Interviewer: The target is the chaperone modulator CbpM from Flavobacterium. Its site is mostly helical, with a short loop between the helices.

The target sequence: MENTELIIVEVFCAEYRVEPALIEELNEFGLIDFVQTNGQNYIHSDHLRQIEKIIQFHNELNINKEGIEVILDLLERINTANQHAKYLQDKLRLYE

The starting minibinder, 70 residues long: MSKEETAEKIRKILKSPDFNIPEEFMEGVENLILFFVLSGGKVEDPKEYDEMMEEAGKELFPDNPELFFQ

Computed backbone of the complex, before any changes:
Amino acid sequence: MENTELIIVEVFCAEYRVEPALIEELNEFGLIDFVQTNGQNYIHSDHLRQIEKIIQFHNELNINKEGIEVILDLLERINTANQHAKYLQDKLRLYE
Amino acid sequence: MSKEETAEKIRKILKSPDFNIPEEFMEGVENLILFFVLSGGKVEDPKEYDEMMEEAGKELFPDNPELFFQ
């Protein structure tokens, strides 16, 4: 497991201009996972790009947390189907 | 926000490498999300979820919708 940077939730909110109540709501709903240590909540730096996109869906497109979950599920299903197709293509390549 | 501005924002968000959307699906995904946003961008009813997934299967996998449901 690699060591990666943790970002204090309050710092993330200030830097990205995100309301703290929104981040807390997304965490409670399960879309964002905090790392909690020493009485502080942190966001793992590996998750920043995903969290940014979740925030963009909410703030720029006015999609609620339930709608964001649907979109992410849709995208996951597409990725699963694409990975299955790639697996089958790789299998066919073995017989060429 | 206009329909065109909304579509552009959706496209920019979906271009993230973290989503890894194959190019052949990009237009269909953009259209599905655009329709959802224009309808209010909120899911409050389980029937709405089922309808969205059914439409997604038809739009994205018209010849083999079962690939979407695996």

How do they meet?

Designer: The binder covers a hydrophobic stretch that includes target Phe57, Leu61, Ile63, Ile71, Leu74, Leu75 and Ile78, with polar contacts along its edges. All structures and binding outcomes here are computer predictions, not measurements.

Interviewer: Call the best design so far the template. What does the binder mutant Leu32Asn+Ala56Gly do?

Designer: It is computed to be unfavorable. Leu32 in helix 2 has no lasting target contact, while Asn32 grazes target Leu74, as does either residue at 56 in helix 3. Binder Tyr49 loses its hydrogen bond to target Arg77. Both mutations could weaken their helices, but their effects can't be separated.

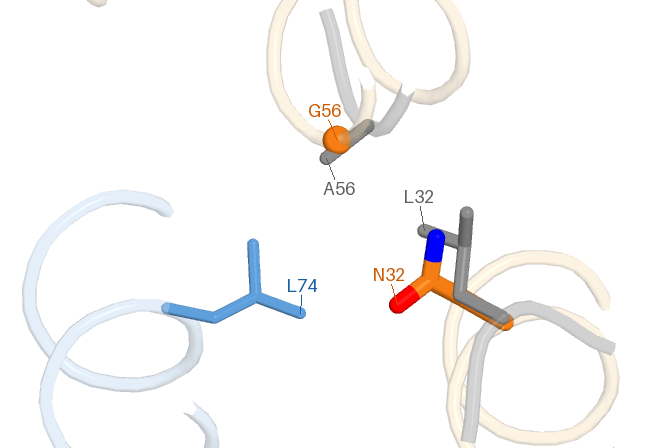
Leu32Asn+Ala56Gly near target Leu74, with old side chains gray, new ones orange and target residues blue. These views use one predicted model apiece and draw its polar contacts as dashes; the text goes by what most predictions agree on, which may be fewer bonds.

Interviewer: And Lys42Arg?

Designer: That comes out about neutral, so the template keeps lysine. Both long, positive side chains lie against target Asn64 from this binder loop.

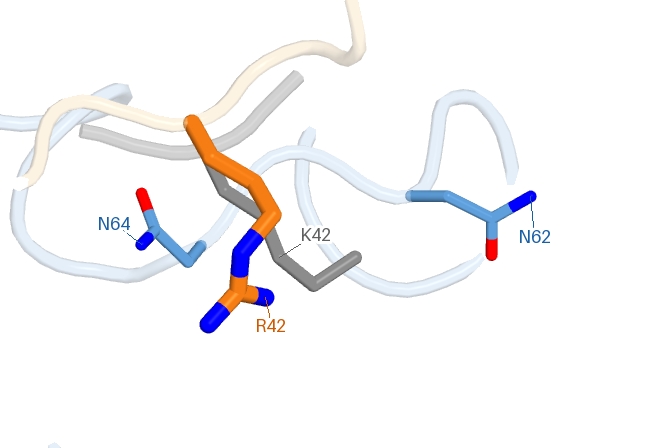
Lys42Arg beside target Asn62 and Asn64.

Interviewer: What about Phe25Trp, in helix 2?

Designer: The computed effect is unfavorable. Phenylalanine rests on target Ile78, and tryptophan also reaches Ala81 and Asn82. However, binder Tyr49 loses its hydrogen bond to target Arg77, and binder Met53 its packing there. The bigger ring may gain local contact by shifting helix 3.

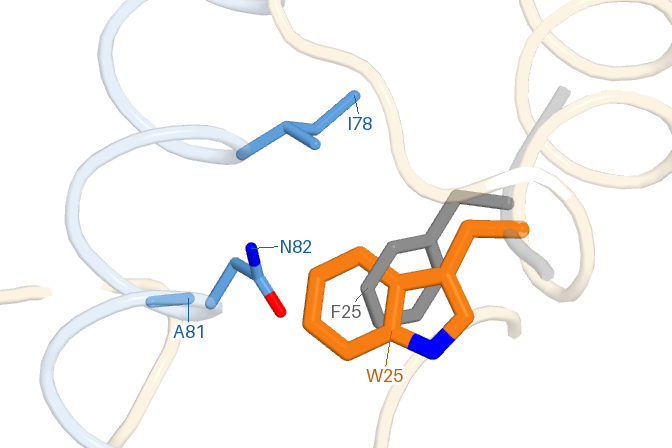
Phe25Trp with target Ile78, Ala81 and Asn82.

Interviewer: How does Lys15Glu fare?

Designer: It is computed to be favorable and becomes the template. Neither residue at this helix 1 position holds a contact with the target, so contacts don't explain it. Reversing the charge might suit the target's positive Arg49 and Lys53 from a distance.

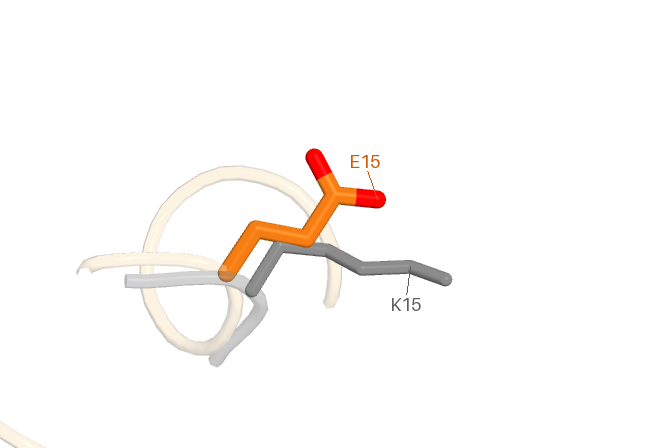
Lys15Glu, with no target residue close enough to draw.

Interviewer: What happens with Pro22Ile?

Designer: This mutant is computed to be strongly unfavorable. The loop proline only brushes target Ile78, Asn79 and Asn82, yet with isoleucine the binder can't be placed reliably. Proline restricts the backbone, so it may set the shape of the loop leading into helix 2.

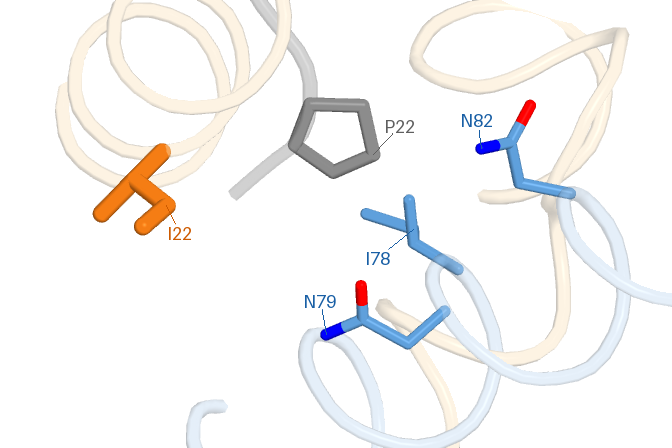
Pro22Ile laid onto the template's pose, near target Ile78, Asn79 and Asn82.

Interviewer: And Ile21Arg+Leu67Arg?

Designer: The pair is computed to be very unfavorable, leaving no dependable binding arrangement. In the template, loop residue Ile21 meets target Leu75, and Leu67 in helix 4 meets target His84 and Ala85. Charged groups probably fit these packing roles poorly, though either mutation could be responsible.

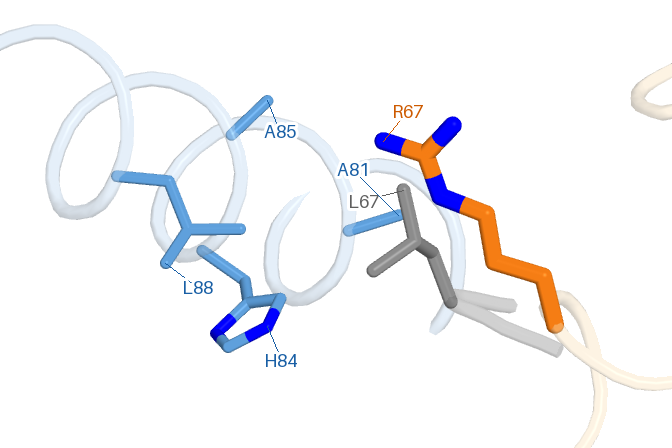
Leu67Arg with target Ala81, His84, Ala85 and Leu88.

Interviewer: What does Val37Leu do in helix 2?

Designer: It is computed to be unfavorable by a wide margin. Both residues touch target Ile63, but binder Phe36 loses Ile63, binder Ile13 loses target Lys53, and binder Phe19 loses target Leu72. The longer side chain may wedge the surfaces apart.

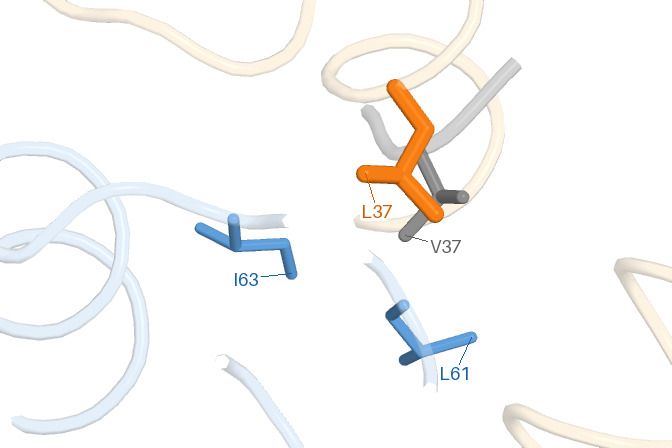
Val37Leu beside target Leu61 and Ile63.

Interviewer: And Phe35Asn, in the same helix?

Designer: The computed result is favorable, so it joins Glu15 in the template. Neither side chain engages the target consistently, which leaves the cause open. Removing a hydrophobic ring that the interface doesn't use may help the binder itself.

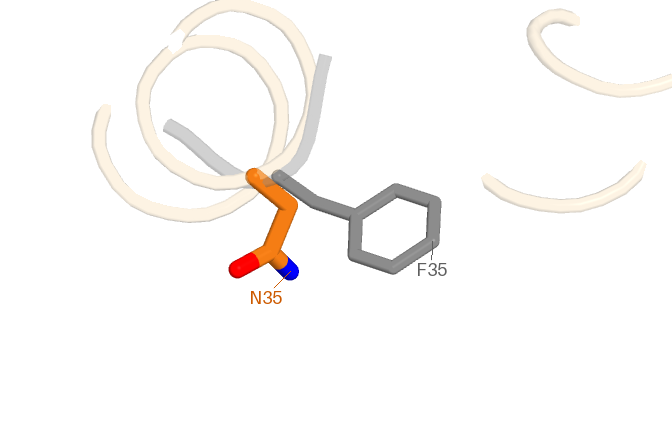
Phe35Asn, with no target residue within drawing range.

Interviewer: What about Lys42Val?

Designer: That is computed to be unfavorable. In this template, lysine hydrogen-bonds to target Asn62, including its backbone. Valine keeps only the packing on target Asn64, and new contacts elsewhere don't compensate. Since arginine is tolerated, length and a polar tip seem to matter.

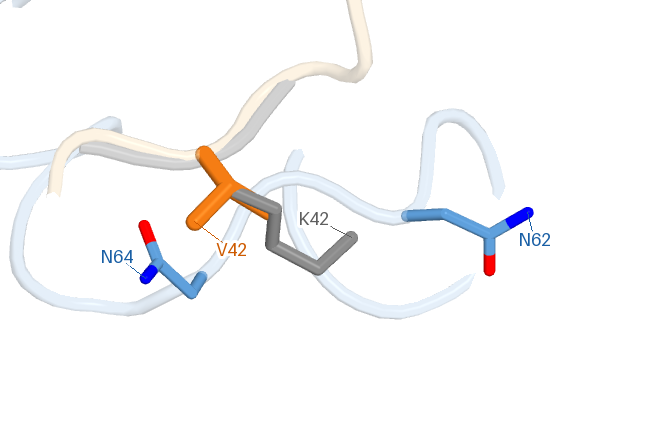
Lys42Val with target Asn62 and Asn64.

Interviewer: How does Phe61Asn compare?

Designer: It too is computed to be unfavorable. From the loop after helix 3, phenylalanine covers target Ala81 and Asn82, whereas asparagine makes no stable contact. Other packing rearranges, with binder Phe68 leaving target Leu74. A small polar group apparently can't replace the ring's surface.

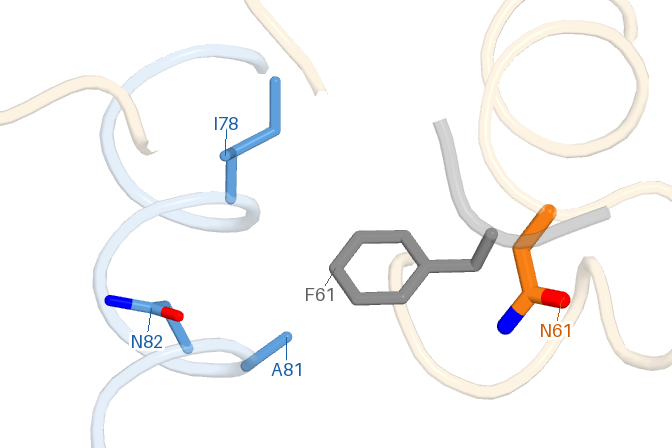
Phe61Asn near target Ile78, Ala81 and Asn82.

Interviewer: And Lys9Arg+Phe68Leu?

Designer: Together they are computed to be favorable, and both enter the template. Lys9 in helix 1 only skims target Glu60 and Leu61, while arginine forms a salt bridge with Glu60 and lies against Leu61. In helix 4, Leu68 keeps phenylalanine's contacts with target Leu74, Arg77 and Ile78, including the backbone hydrogen bond to Arg77. The salt bridge is a plausible cause, but neither mutation is tested alone.

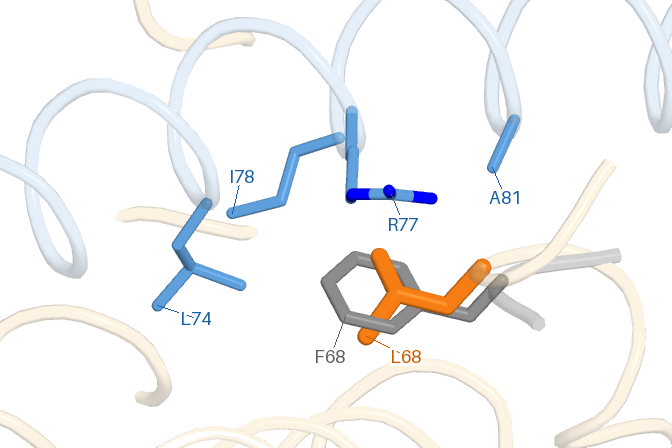
Phe68Leu with target Leu74, Arg77, Ile78 and Ala81.

Interviewer: What does Phe25Tyr give?

Designer: Essentially no computed change, so phenylalanine stays. Both rings sit on target Ile78 and Asn82. There seems to be room for a hydroxyl, although tryptophan's bulk is less welcome.

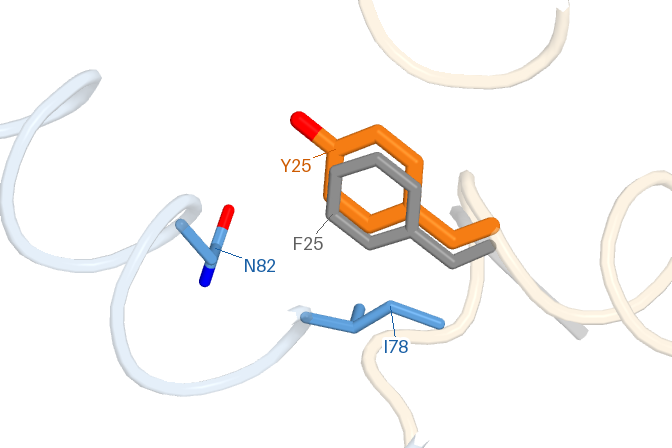
Phe25Tyr beside target Ile78 and Asn82.

Interviewer: And its neighbor, Glu24Asp?

Designer: It is computed to be roughly neutral and isn't kept. Glutamate just reaches target Asn82 and Lys86, and the shorter aspartate loses that touch, suggesting it contributes little.

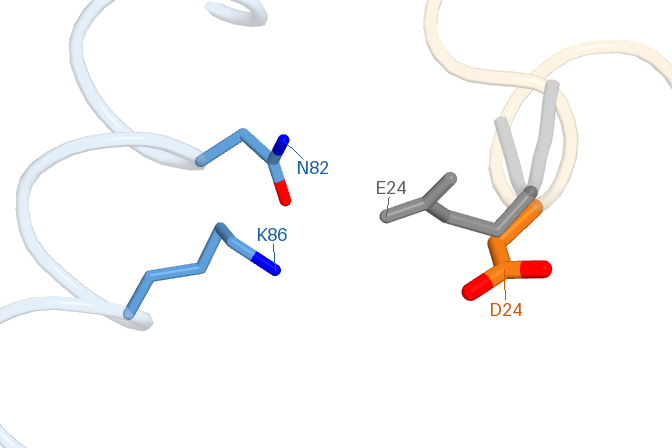
Glu24Asp near target Asn82 and Lys86.

Interviewer: What about Phe36His?

Designer: Histidine is computed to be unfavorable here. The helix 2 phenylalanine spans target Ile63, Gly67 and Ile71, while histidine retains only Ile63. A smaller, more polar ring probably covers this nonpolar patch less well.

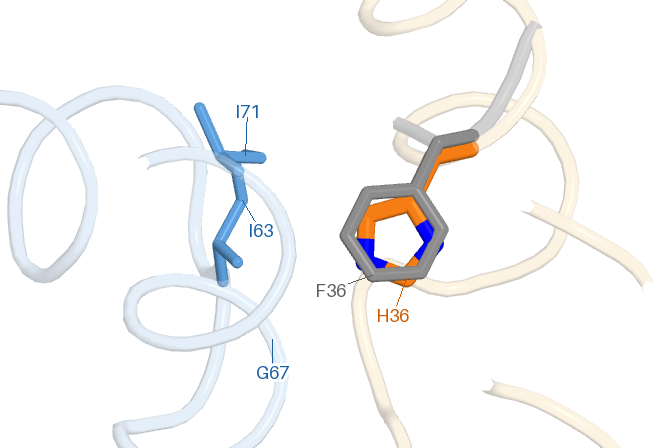
Phe36His with target Ile63, Gly67 and Ile71.

Interviewer: How does Val43Ala fare?

Designer: The computed outcome is unfavorable. This loop valine lies against target Glu66 and Gly67 and makes a backbone hydrogen bond to Asn64. Alanine keeps only Glu66, and binder Phe36 and Met53 lose contacts too. Valine's branched side chain may hold the loop in position.

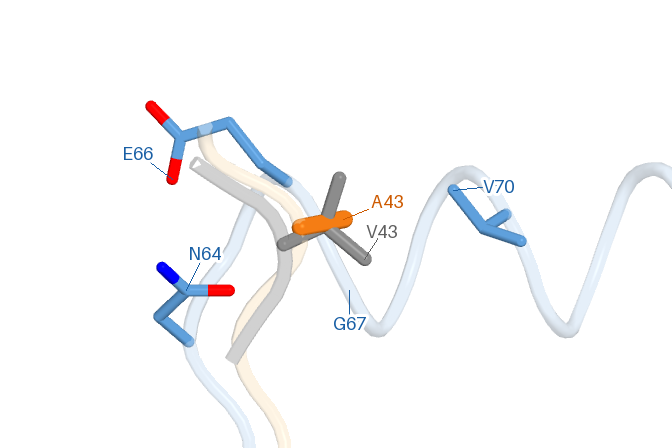
Val43Ala among target Asn64, Glu66, Gly67 and Val70.

Interviewer: And Phe19Trp+Leu60Ile?

Designer: That mutant is computed to be heavily unfavorable. Loop residue 19 still touches target Lys53, Phe57, Leu72 and Leu75, and residue 60 in helix 3 still meets target Ile78. Elsewhere, binder Val37 gains target Leu61, but binder Pro17 and Met53 lose packing, and Tyr49 its hydrogen bond to target Arg77. Altered shapes may shift the fit, though neither mutation can be singled out.

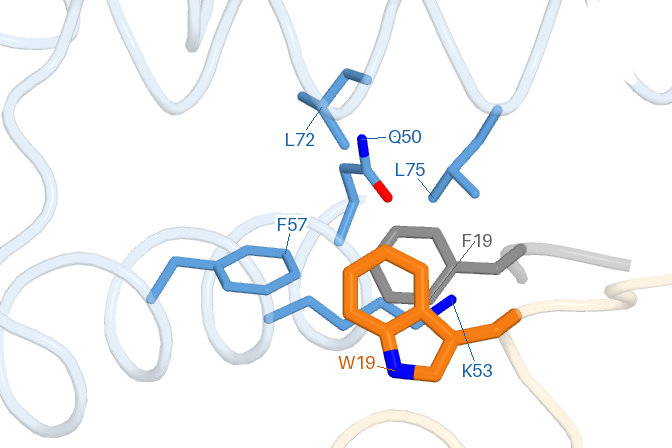
Phe19Trp with target Gln50, Lys53, Phe57, Leu72 and Leu75.

Interviewer: Which design is best overall?

Designer: The one carrying Lys9Arg+Lys15Glu+Phe35Asn+Phe68Leu. It is computed to be far more favorable than the start, with a confidently predicted interface.

Its sequence: MSKEETAERIRKILESPDFNIPEEFMEGVENLILNFVLSGGKVEDPKEYDEMMEEAGKELFPDNPELLFQ

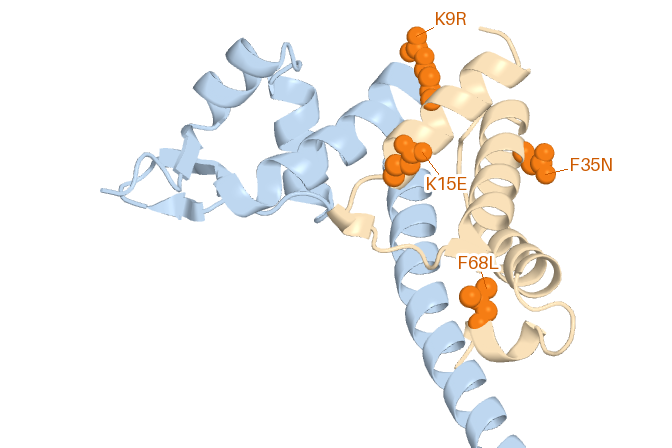
The final complex, with the target pale blue, the binder pale orange and side chains that differ from the start as orange spheres.

Interviewer: So what does this target want from a binder?

Designer: The predictions favor closely fitted hydrophobic cover. Binder Ile13, Phe19 and Ile21 cover the region around target Phe57 and Leu75. Binder Phe36 and a compact Val37 meet target Ile63, with binder Val43 bracing the adjoining loop. Around target Ile78 and Ala81, the binder does well with phenylalanine or tyrosine at 25, phenylalanine at 61 and a hydrophobic residue such as leucine at 68.

At the edges, they favor a binder with proline at 22, lysine or arginine at 42, and Tyr49 hydrogen-bonded to target Arg77. Arginine at 9, facing target Glu60, may also help. Away from the interface, glutamate at 15 and asparagine at 35 are preferred.

They argue against extra bulk at 25 or 37, and against smaller or more polar residues at 36, 43 and 61. The paired changes at 32 and 56, 21 and 67, and 19 and 60 are also predicted to hurt binding.